User: The target is a universal stress protein from an Acidobacteriota bacterium, possibly just one domain of it. Where does this nanobody sit on it?

Target: MKLLLAIDDSACSDVAIKAVEERPWPKGSEARIISVIDPPLSPTPQLMRVTNNQVDDLVQAVQLHYEAILKTAARRLNNGRSGPIRVTEVVKQGHASEEIIKEAEAWGADIIVIGSHGRRGFNRLWLGSVSQMVLNHAHCSVEIVKCQEEQV

Starting nanobody: QVQLVESGGGLVQAGGSLRLSCAASGFTLSDYYNHWYRQAPGKEREWVAAIFPGDGSTHYADSVKGRFTISRDNAKNTVYLQMNSLKPEDTAVYYCNVLNLRRGGPPFAYWGQGTQVTVSS

Predicted complex (target, then binder):
Amino acid sequence: MKLLLAIDDSACSDVAIKAVEERPWPKGSEARIISVIDPPLSPTPQLMRVTNNQVDDLVQAVQLHYEAILKTAARRLNNGRSGPIRVTEVVKQGHASEEIIKEAEAWGADIIVIGSHGRRGFNRLWLGSVSQMVLNHAHCSVEIVKCQEEQV
Amino acid sequence: QVQLVESGGGLVQAGGSLRLSCAASGFTLSDYYNHWYRQAPGKEREWVAAIFPGDGSTHYADSVKGRFTISRDNAKNTVYLQMNSLKPEDTAVYYCNVLNLRRGGPPFAYWGQGTQVTVSS
């Protein structure tokens, strides 16, 4: 089974990681962990040509930050209670729901796992805008992991 | 005037320890993500450790987990990297970084100028 886990640096993403970590997956399963920089900080060719040090420094910092989040999540899944799962990581720039759906299709994901809300936090909606768009438009199964306002 | 100043680098023998400091002025470190990165000659900059805003949770790259400890002293507006059991492969320029991704405001980042750590075998 191929599962695409979509995360950011929110508490809701932590709940989604834990949900994958704590359960068994079929033997030979693979996980791919995706984070999307949204909105894009560098629409790459044109902005890079007008380069200044402040933009380059910010783009590098954001890229490295999300790479660090993904490596931490991958370590948790690789050493999880249910045993190791083969994990890969990808950072994309773009509209979050579109990039998640595109990656699921390109990689051949059987399921997308995503938290109910993201880094924009709770706004009284049952489901955040990214997870709602993924649920409505993905061509594979989607698992929404519900997170509570207060866990502890 | 916003500044990040790293200090504490130097030459040390394998198995030794160093403590890096990153002192900030012009803003409050605890409001933002604080990272340590390192870059060896001819290699890409790699992440080492992070301390998050709010709860102060800490995170480490696999290569340093159990050997390095990131901490923050909010009263001194300073982030530390305690590096123990140093290996020659830890030789690099170490950079501290501050990153704002909080909602409702523009993102920004600041990098320090770096401090050299050299571990001799």

Reply: It lies along the target helix carrying Leu58, Val62 and His65, and reaches loop residues Asp9, Arg119 and Arg120. Nanobody numbering is sequential along the chain. All structures and outcomes here come from a model, so they are plausible but untested predictions.

User: The first mutant changes the nanobody's Leu99 to Pro and Phe108 to Lys. What happens?

Reply: In CDR3, Leu99 rests on target Ala61, Val62 and His65, while Phe108 grazes Leu58. The mutant scores far below the start, which remains the working design. The model cannot place it confidently. Proline may distort the loop, though either change could be responsible.

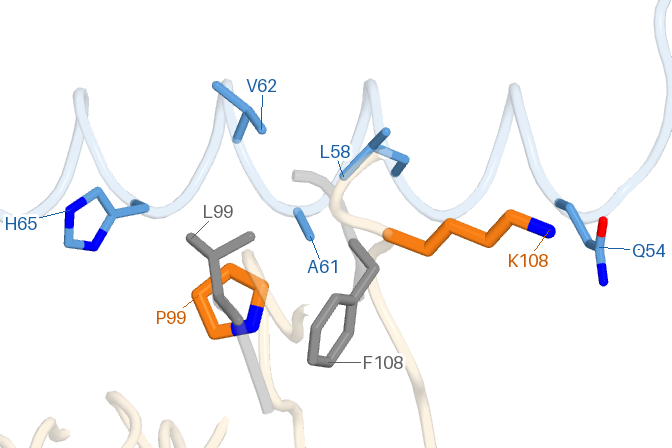
Leu99 to Pro and Phe108 to Lys, overlaid on the earlier pose near target Leu58 and His65, with old side chains gray, new ones orange and target residues blue. In every panel, a dashed line is a polar contact in that particular model; the text counts only contacts that most of the models share.

User: What about Leu101 to Gln, Pro107 to Thr and Phe108 to His?

Reply: Leu101 touches target His65 and Tyr66, and its backbone hydrogen-bonds to Arg119; Pro107 and, lightly, Phe108 meet Leu58. Binding is predicted to be much weaker. No reliable pose emerges, perhaps because polar groups suit these greasy contacts poorly.

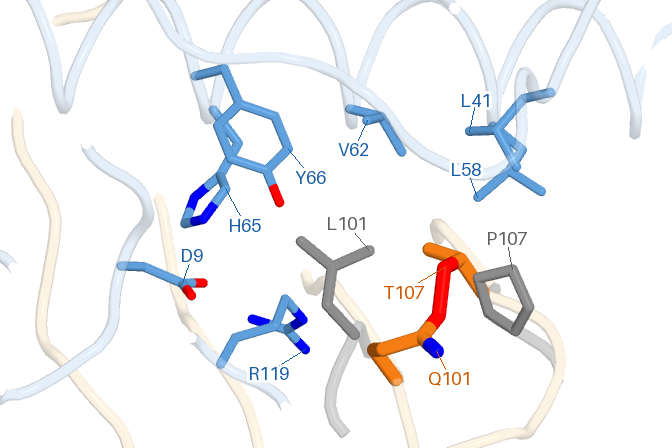
Leu101 to Gln and Pro107 to Thr, overlaid on the earlier pose near target Leu58 and Tyr66.

User: And His35 to Leu, Leu101 to Met and Arg103 to Tyr?

Reply: His35, in CDR1, hydrogen-bonds to target His65, which Leu101 also touches, and Arg103 bonds to the backbone of target Arg120. The combination is predicted to be very damaging. Its placement is uncertain, but leucine cannot reproduce the histidine's bond, which may contribute.

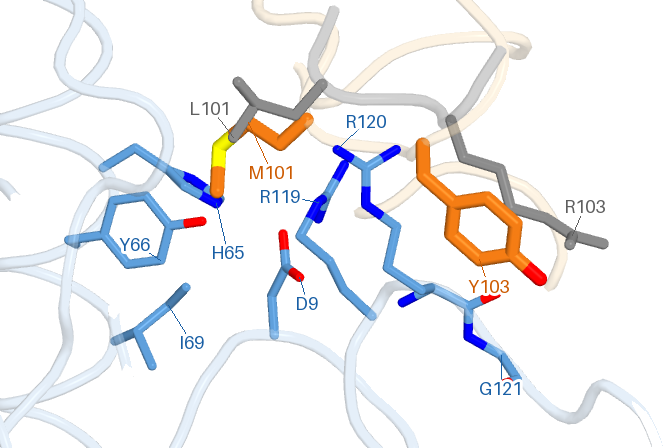
Arg103 to Tyr and Leu101 to Met, overlaid on the earlier pose near target Tyr66 and Arg120.

User: How do Tyr33 to Gly and Phe108 to Tyr fare?

Reply: Tyr33, in CDR1, lies against target Asp9 and His65 and hydrogen-bonds to Asp9; Phe108 only brushes Leu58. This pair scores far below the working design. There is no dependable pose, and glycine probably leaves a hole where the ring sat.

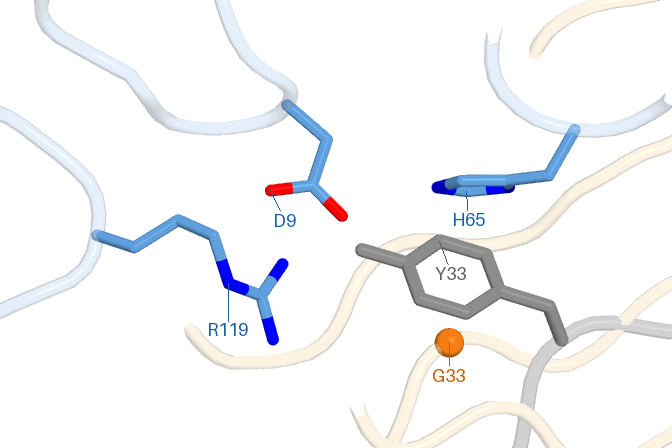
Tyr33 to Gly, with target Asp9, His65 and Arg119.

User: What does Leu101 to Phe do alone?

Reply: It replaces the leucine against target His65 and Tyr66. The change is predicted to be tolerated, scoring about level, and is not kept. The ring retains Tyr66 and the backbone bond to Arg119, and reaches Ile37, Leu41 and Val62. However, it leaves His65, and nanobody Arg103 loses target Arg120, so gains and losses may cancel.

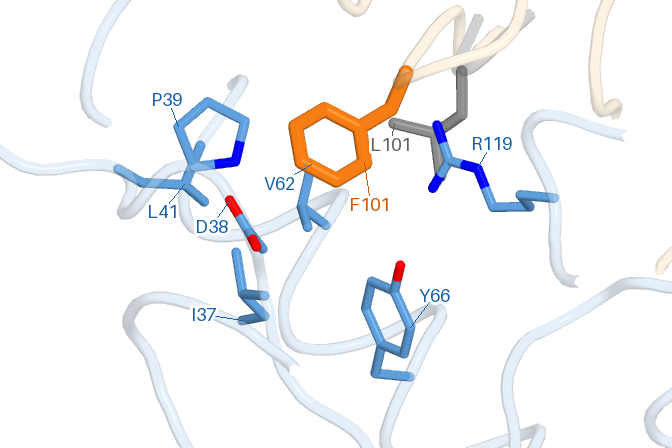
Leu101 to Phe, with target Ile37, Leu41, Val62 and Tyr66.

User: What of Tyr33 to Thr with Leu101 to Val?

Reply: Both original residues touch target His65, with Tyr33 also on Asp9 and Leu101 on Tyr66. The mutant is predicted to bind far more weakly. It finds no convincing position, possibly because the shorter side chains underfill the interface.

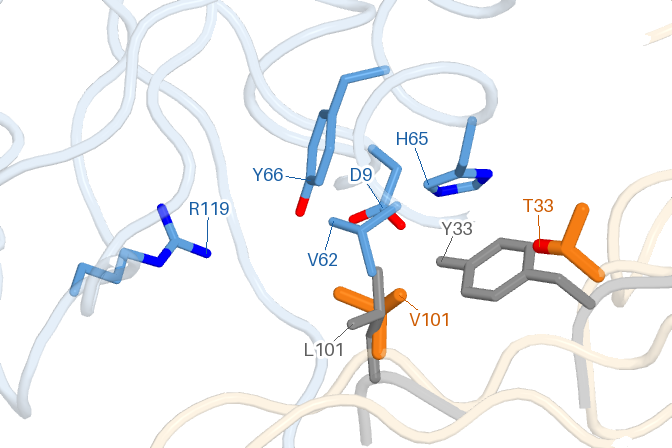
Leu101 to Val and Tyr33 to Thr, with target Asp9, His65 and Tyr66.

User: And Arg102 to Trp?

Reply: Arg102, in CDR3, has no steady contact with the target. The change is predicted to be advantageous, and this becomes the working design. Tryptophan lies against target Pro39 and Arg119, and nanobody Leu101 gains Val62, although Arg103 lets go of Arg120. A broad ring probably suits these loop residues better than a positive charge near Arg119.

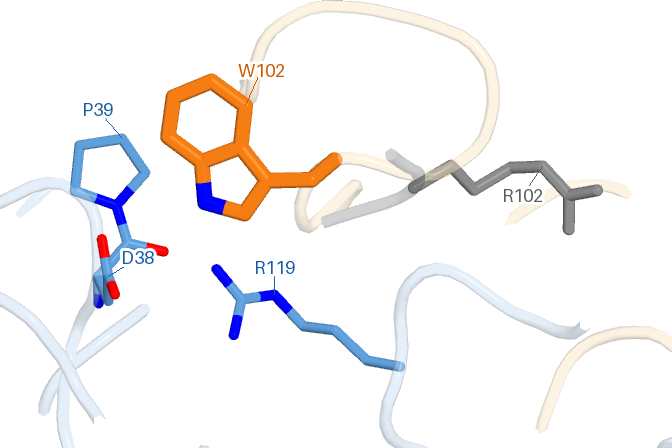
Arg102 to Trp near target Pro39 and Arg119, with the old nanobody overlaid on the new pose.

User: From there, what about Tyr33 to Trp and Leu99 to His?

Reply: Tyr33 and Leu99 both contact target His65, with Leu99 also covering Ala61 and Val62. The result scores far below the working design. With no trustworthy pose, crowding from tryptophan and histidine's polarity are only candidate explanations.

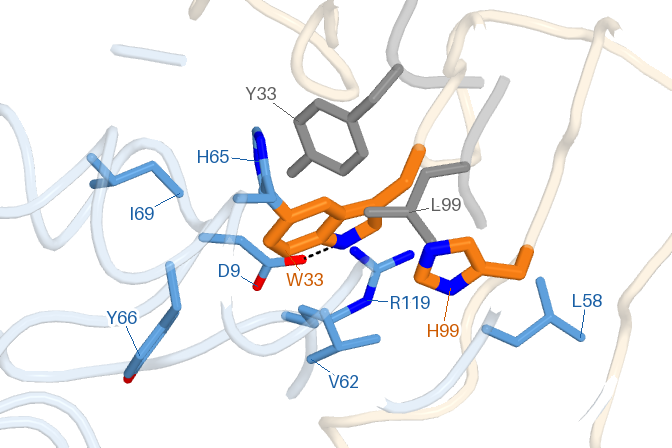
Tyr33 to Trp and Leu99 to His, with target Asp9, Val62 and His65.

User: What about Leu101 to Gly with Phe108 to Tyr?

Reply: Leu101 now sits on target Val62 and Tyr66, and Phe108 skims Leu58. Much weaker binding is predicted. The model settles on no pose; glycine may empty a hydrophobic spot and loosen CDR3.

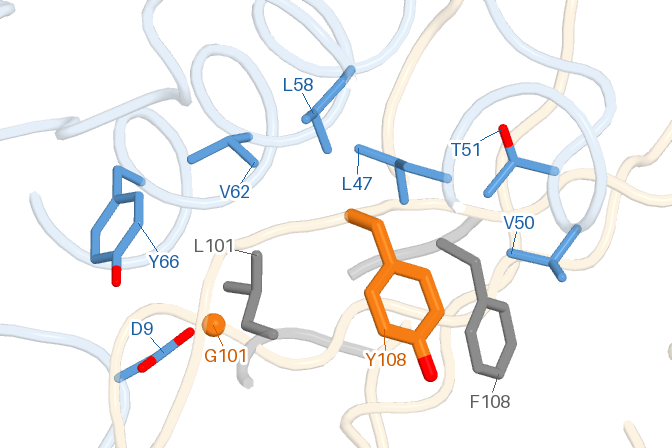
Leu101 to Gly and Phe108 to Tyr, with target Leu58, Val62 and Tyr66.

User: And Tyr33 to His with Pro107 to Val?

Reply: Tyr33 meets target Asp9 and His65, and Pro107 leans on Leu58. Together the changes are predicted to be severely damaging. No firm placement results, which could reflect the smaller, more polar ring or the loss of proline's rigidity.

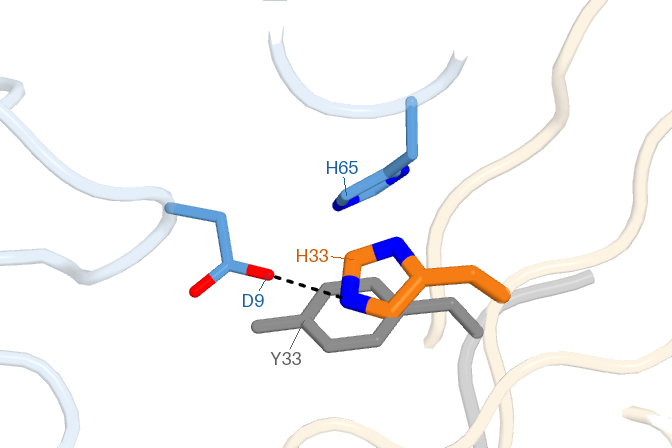
Tyr33 to His, with target Asp9 and His65.

User: How about Tyr33 to Lys, Gly54 to Arg and Leu99 to Glu?

Reply: Tyr33 and Leu99 share target His65, while Gly54, in CDR2, makes no lasting contact. This mutant scores far below the working design. Its pose is unresolved, but burying glutamate against Ala61 and Val62 would likely be costly.

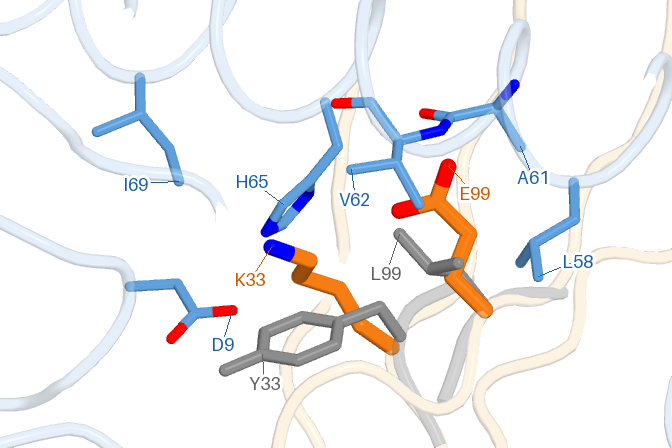
Leu99 to Glu and Tyr33 to Lys, overlaid on the earlier pose near target Asp9, Val62 and His65.

User: What do Leu101 to Tyr and Gly104 to Lys do?

Reply: Leu101 contacts target Val62 and Tyr66; Gly104 has no regular partner. The mutant is predicted to bind more tightly and becomes the working design. Tyr101 nestles against Ile37, Pro39, Leu41 and Val62, hydrogen-bonding to the backbone of Pro39 and, through its own backbone, to Arg119. Nanobody Pro107 gains target Val50, while Tyr33 loses a bond to Asp9. Lys104 stays free, so tyrosine is the likelier contributor, though the two are not tested separately.

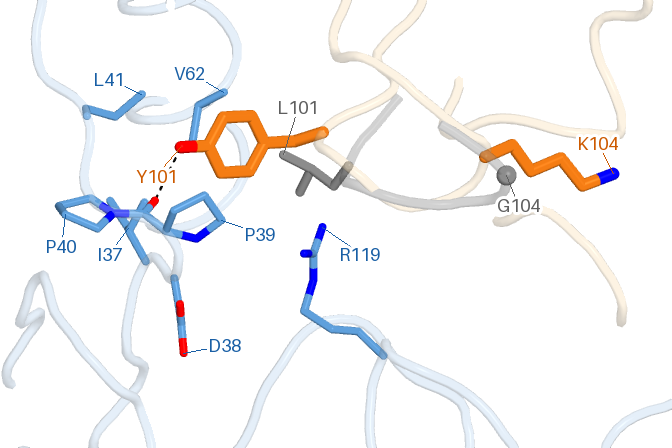
Leu101 to Tyr and Gly104 to Lys, with target Ile37, Pro39, Leu41 and Val62.

User: And Tyr33 to Phe, Phe52 to Lys and Leu99 to Ile?

Reply: Tyr33 touches target His65 and Asp9, here bonding to the latter's backbone. Phe52, in CDR2, grazes Asp9, and Leu99 covers Ala61, Val62 and His65. The mutant scores above the working design and replaces it. Phe33 and Ile99 preserve the packing, and Lys52 forms a salt bridge with target Asp14. That bridge may outweigh the missing hydroxyl and the packing that nanobody His35 and Asp62 lose, but no change is isolated.

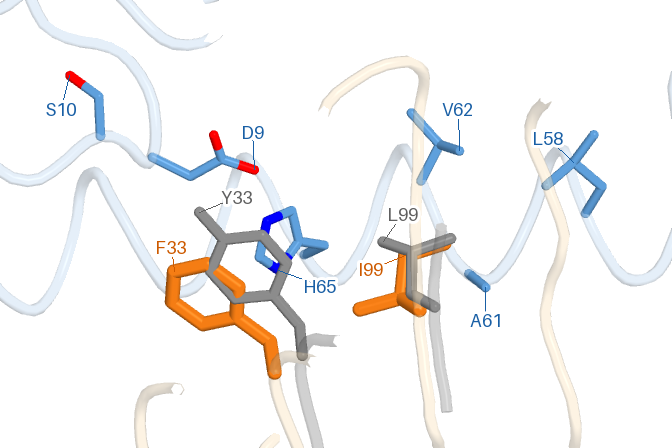
Leu99 to Ile and Tyr33 to Phe, with target Asp9, Ala61, Val62 and His65.

User: What about Trp102 to Phe, Phe108 to His and Ala109 to Ser?

Reply: Trp102 rests on target Pro39 and Val50, and Phe108 brushes Thr51, Asn53 and Leu58. Ala109 touches Leu58, its backbone bonding to Asn53. Predicted binding is far weaker, so the changes are dropped. No clear pose forms, perhaps because all three reduce hydrophobic surface.

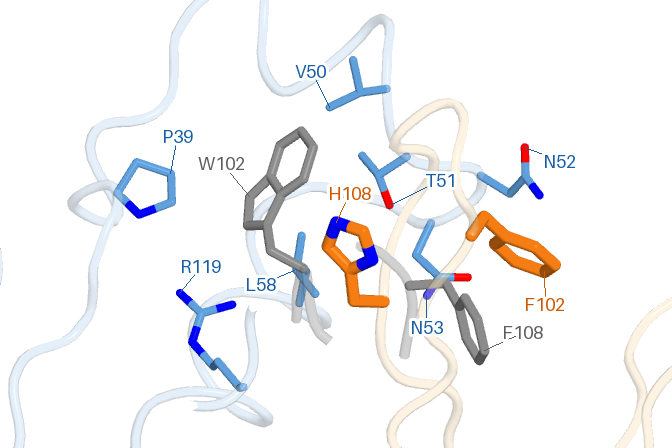
Trp102 to Phe and Phe108 to His, overlaid on the earlier pose near target Pro39, Val50 and Leu58.

User: And Ala109 to Val alone?

Reply: Ala109 sits against target Leu58, with that backbone bond to Asn53. Valine scores below the working design and is not kept. It retains both contacts and adds packing on Asn53, Asp57 and Ala61, but framework Trp111 loses its hold on target Asp57, and Arg45 leaves Leu64. The extra bulk seems to displace its neighbors.

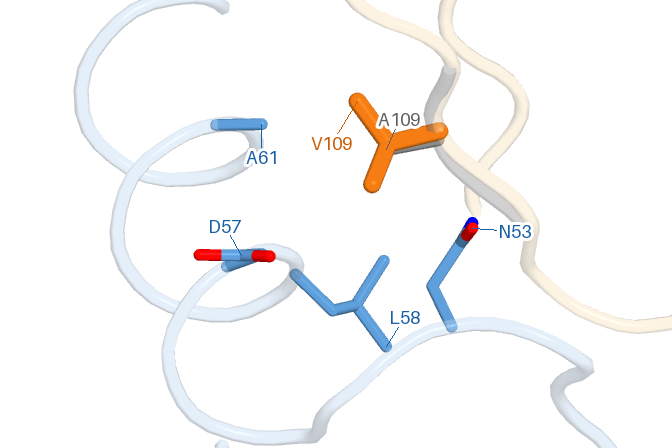
Ala109 to Val, with target Asn53, Asp57, Leu58 and Ala61.

User: Which design is best overall?

Reply: The one carrying Phe33, Lys52, Ile99, Tyr101, Trp102 and Lys104. It is predicted to bind much more tightly than the start, with moderate confidence in the interface.

Its sequence: QVQLVESGGGLVQAGGSLRLSCAASGFTLSDYFNHWYRQAPGKEREWVAAIKPGDGSTHYADSVKGRFTISRDNAKNTVYLQMNSLKPEDTAVYYCNVINYWRKGPPFAYWGQGTQVTVSS

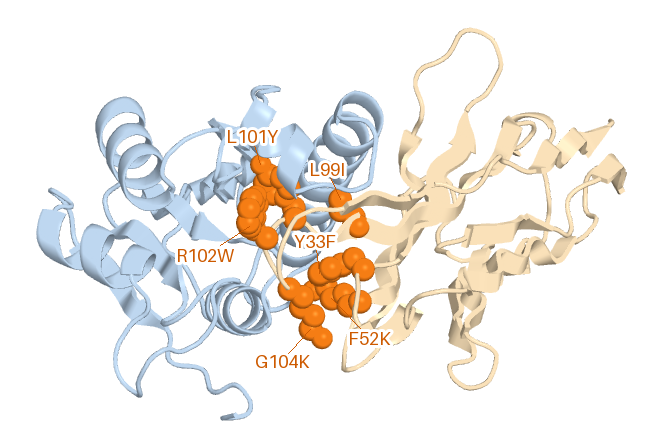
The final complex, with the target pale blue, the nanobody pale orange and changed side chains as orange spheres.

User: What does this target want from a binder?

Reply: The predictions favor hydrophobic cover along its helix: Leu or Ile at nanobody position 99 over Ala61, Val62 and His65, Tyr or Phe at 33, and Pro107 and a small Ala109 beside Leu58. His35 bonds to target His65, while framework Tyr37, Trp47 and Trp111 cover Leu64 and Ala68.

They also favor large aromatics toward the target's Pro39 loop, with Tyr101 supplying a hydrogen bond and Trp102 a broad face. Charge fits at the edges, where nanobody Lys52 and Asp62 pair with target Asp14 and Arg75.

They disfavor extra bulk at 109. Small or more polar replacements at 33 and 101, and proline or polar groups at 99, also look worth avoiding, although that evidence comes only from combined changes.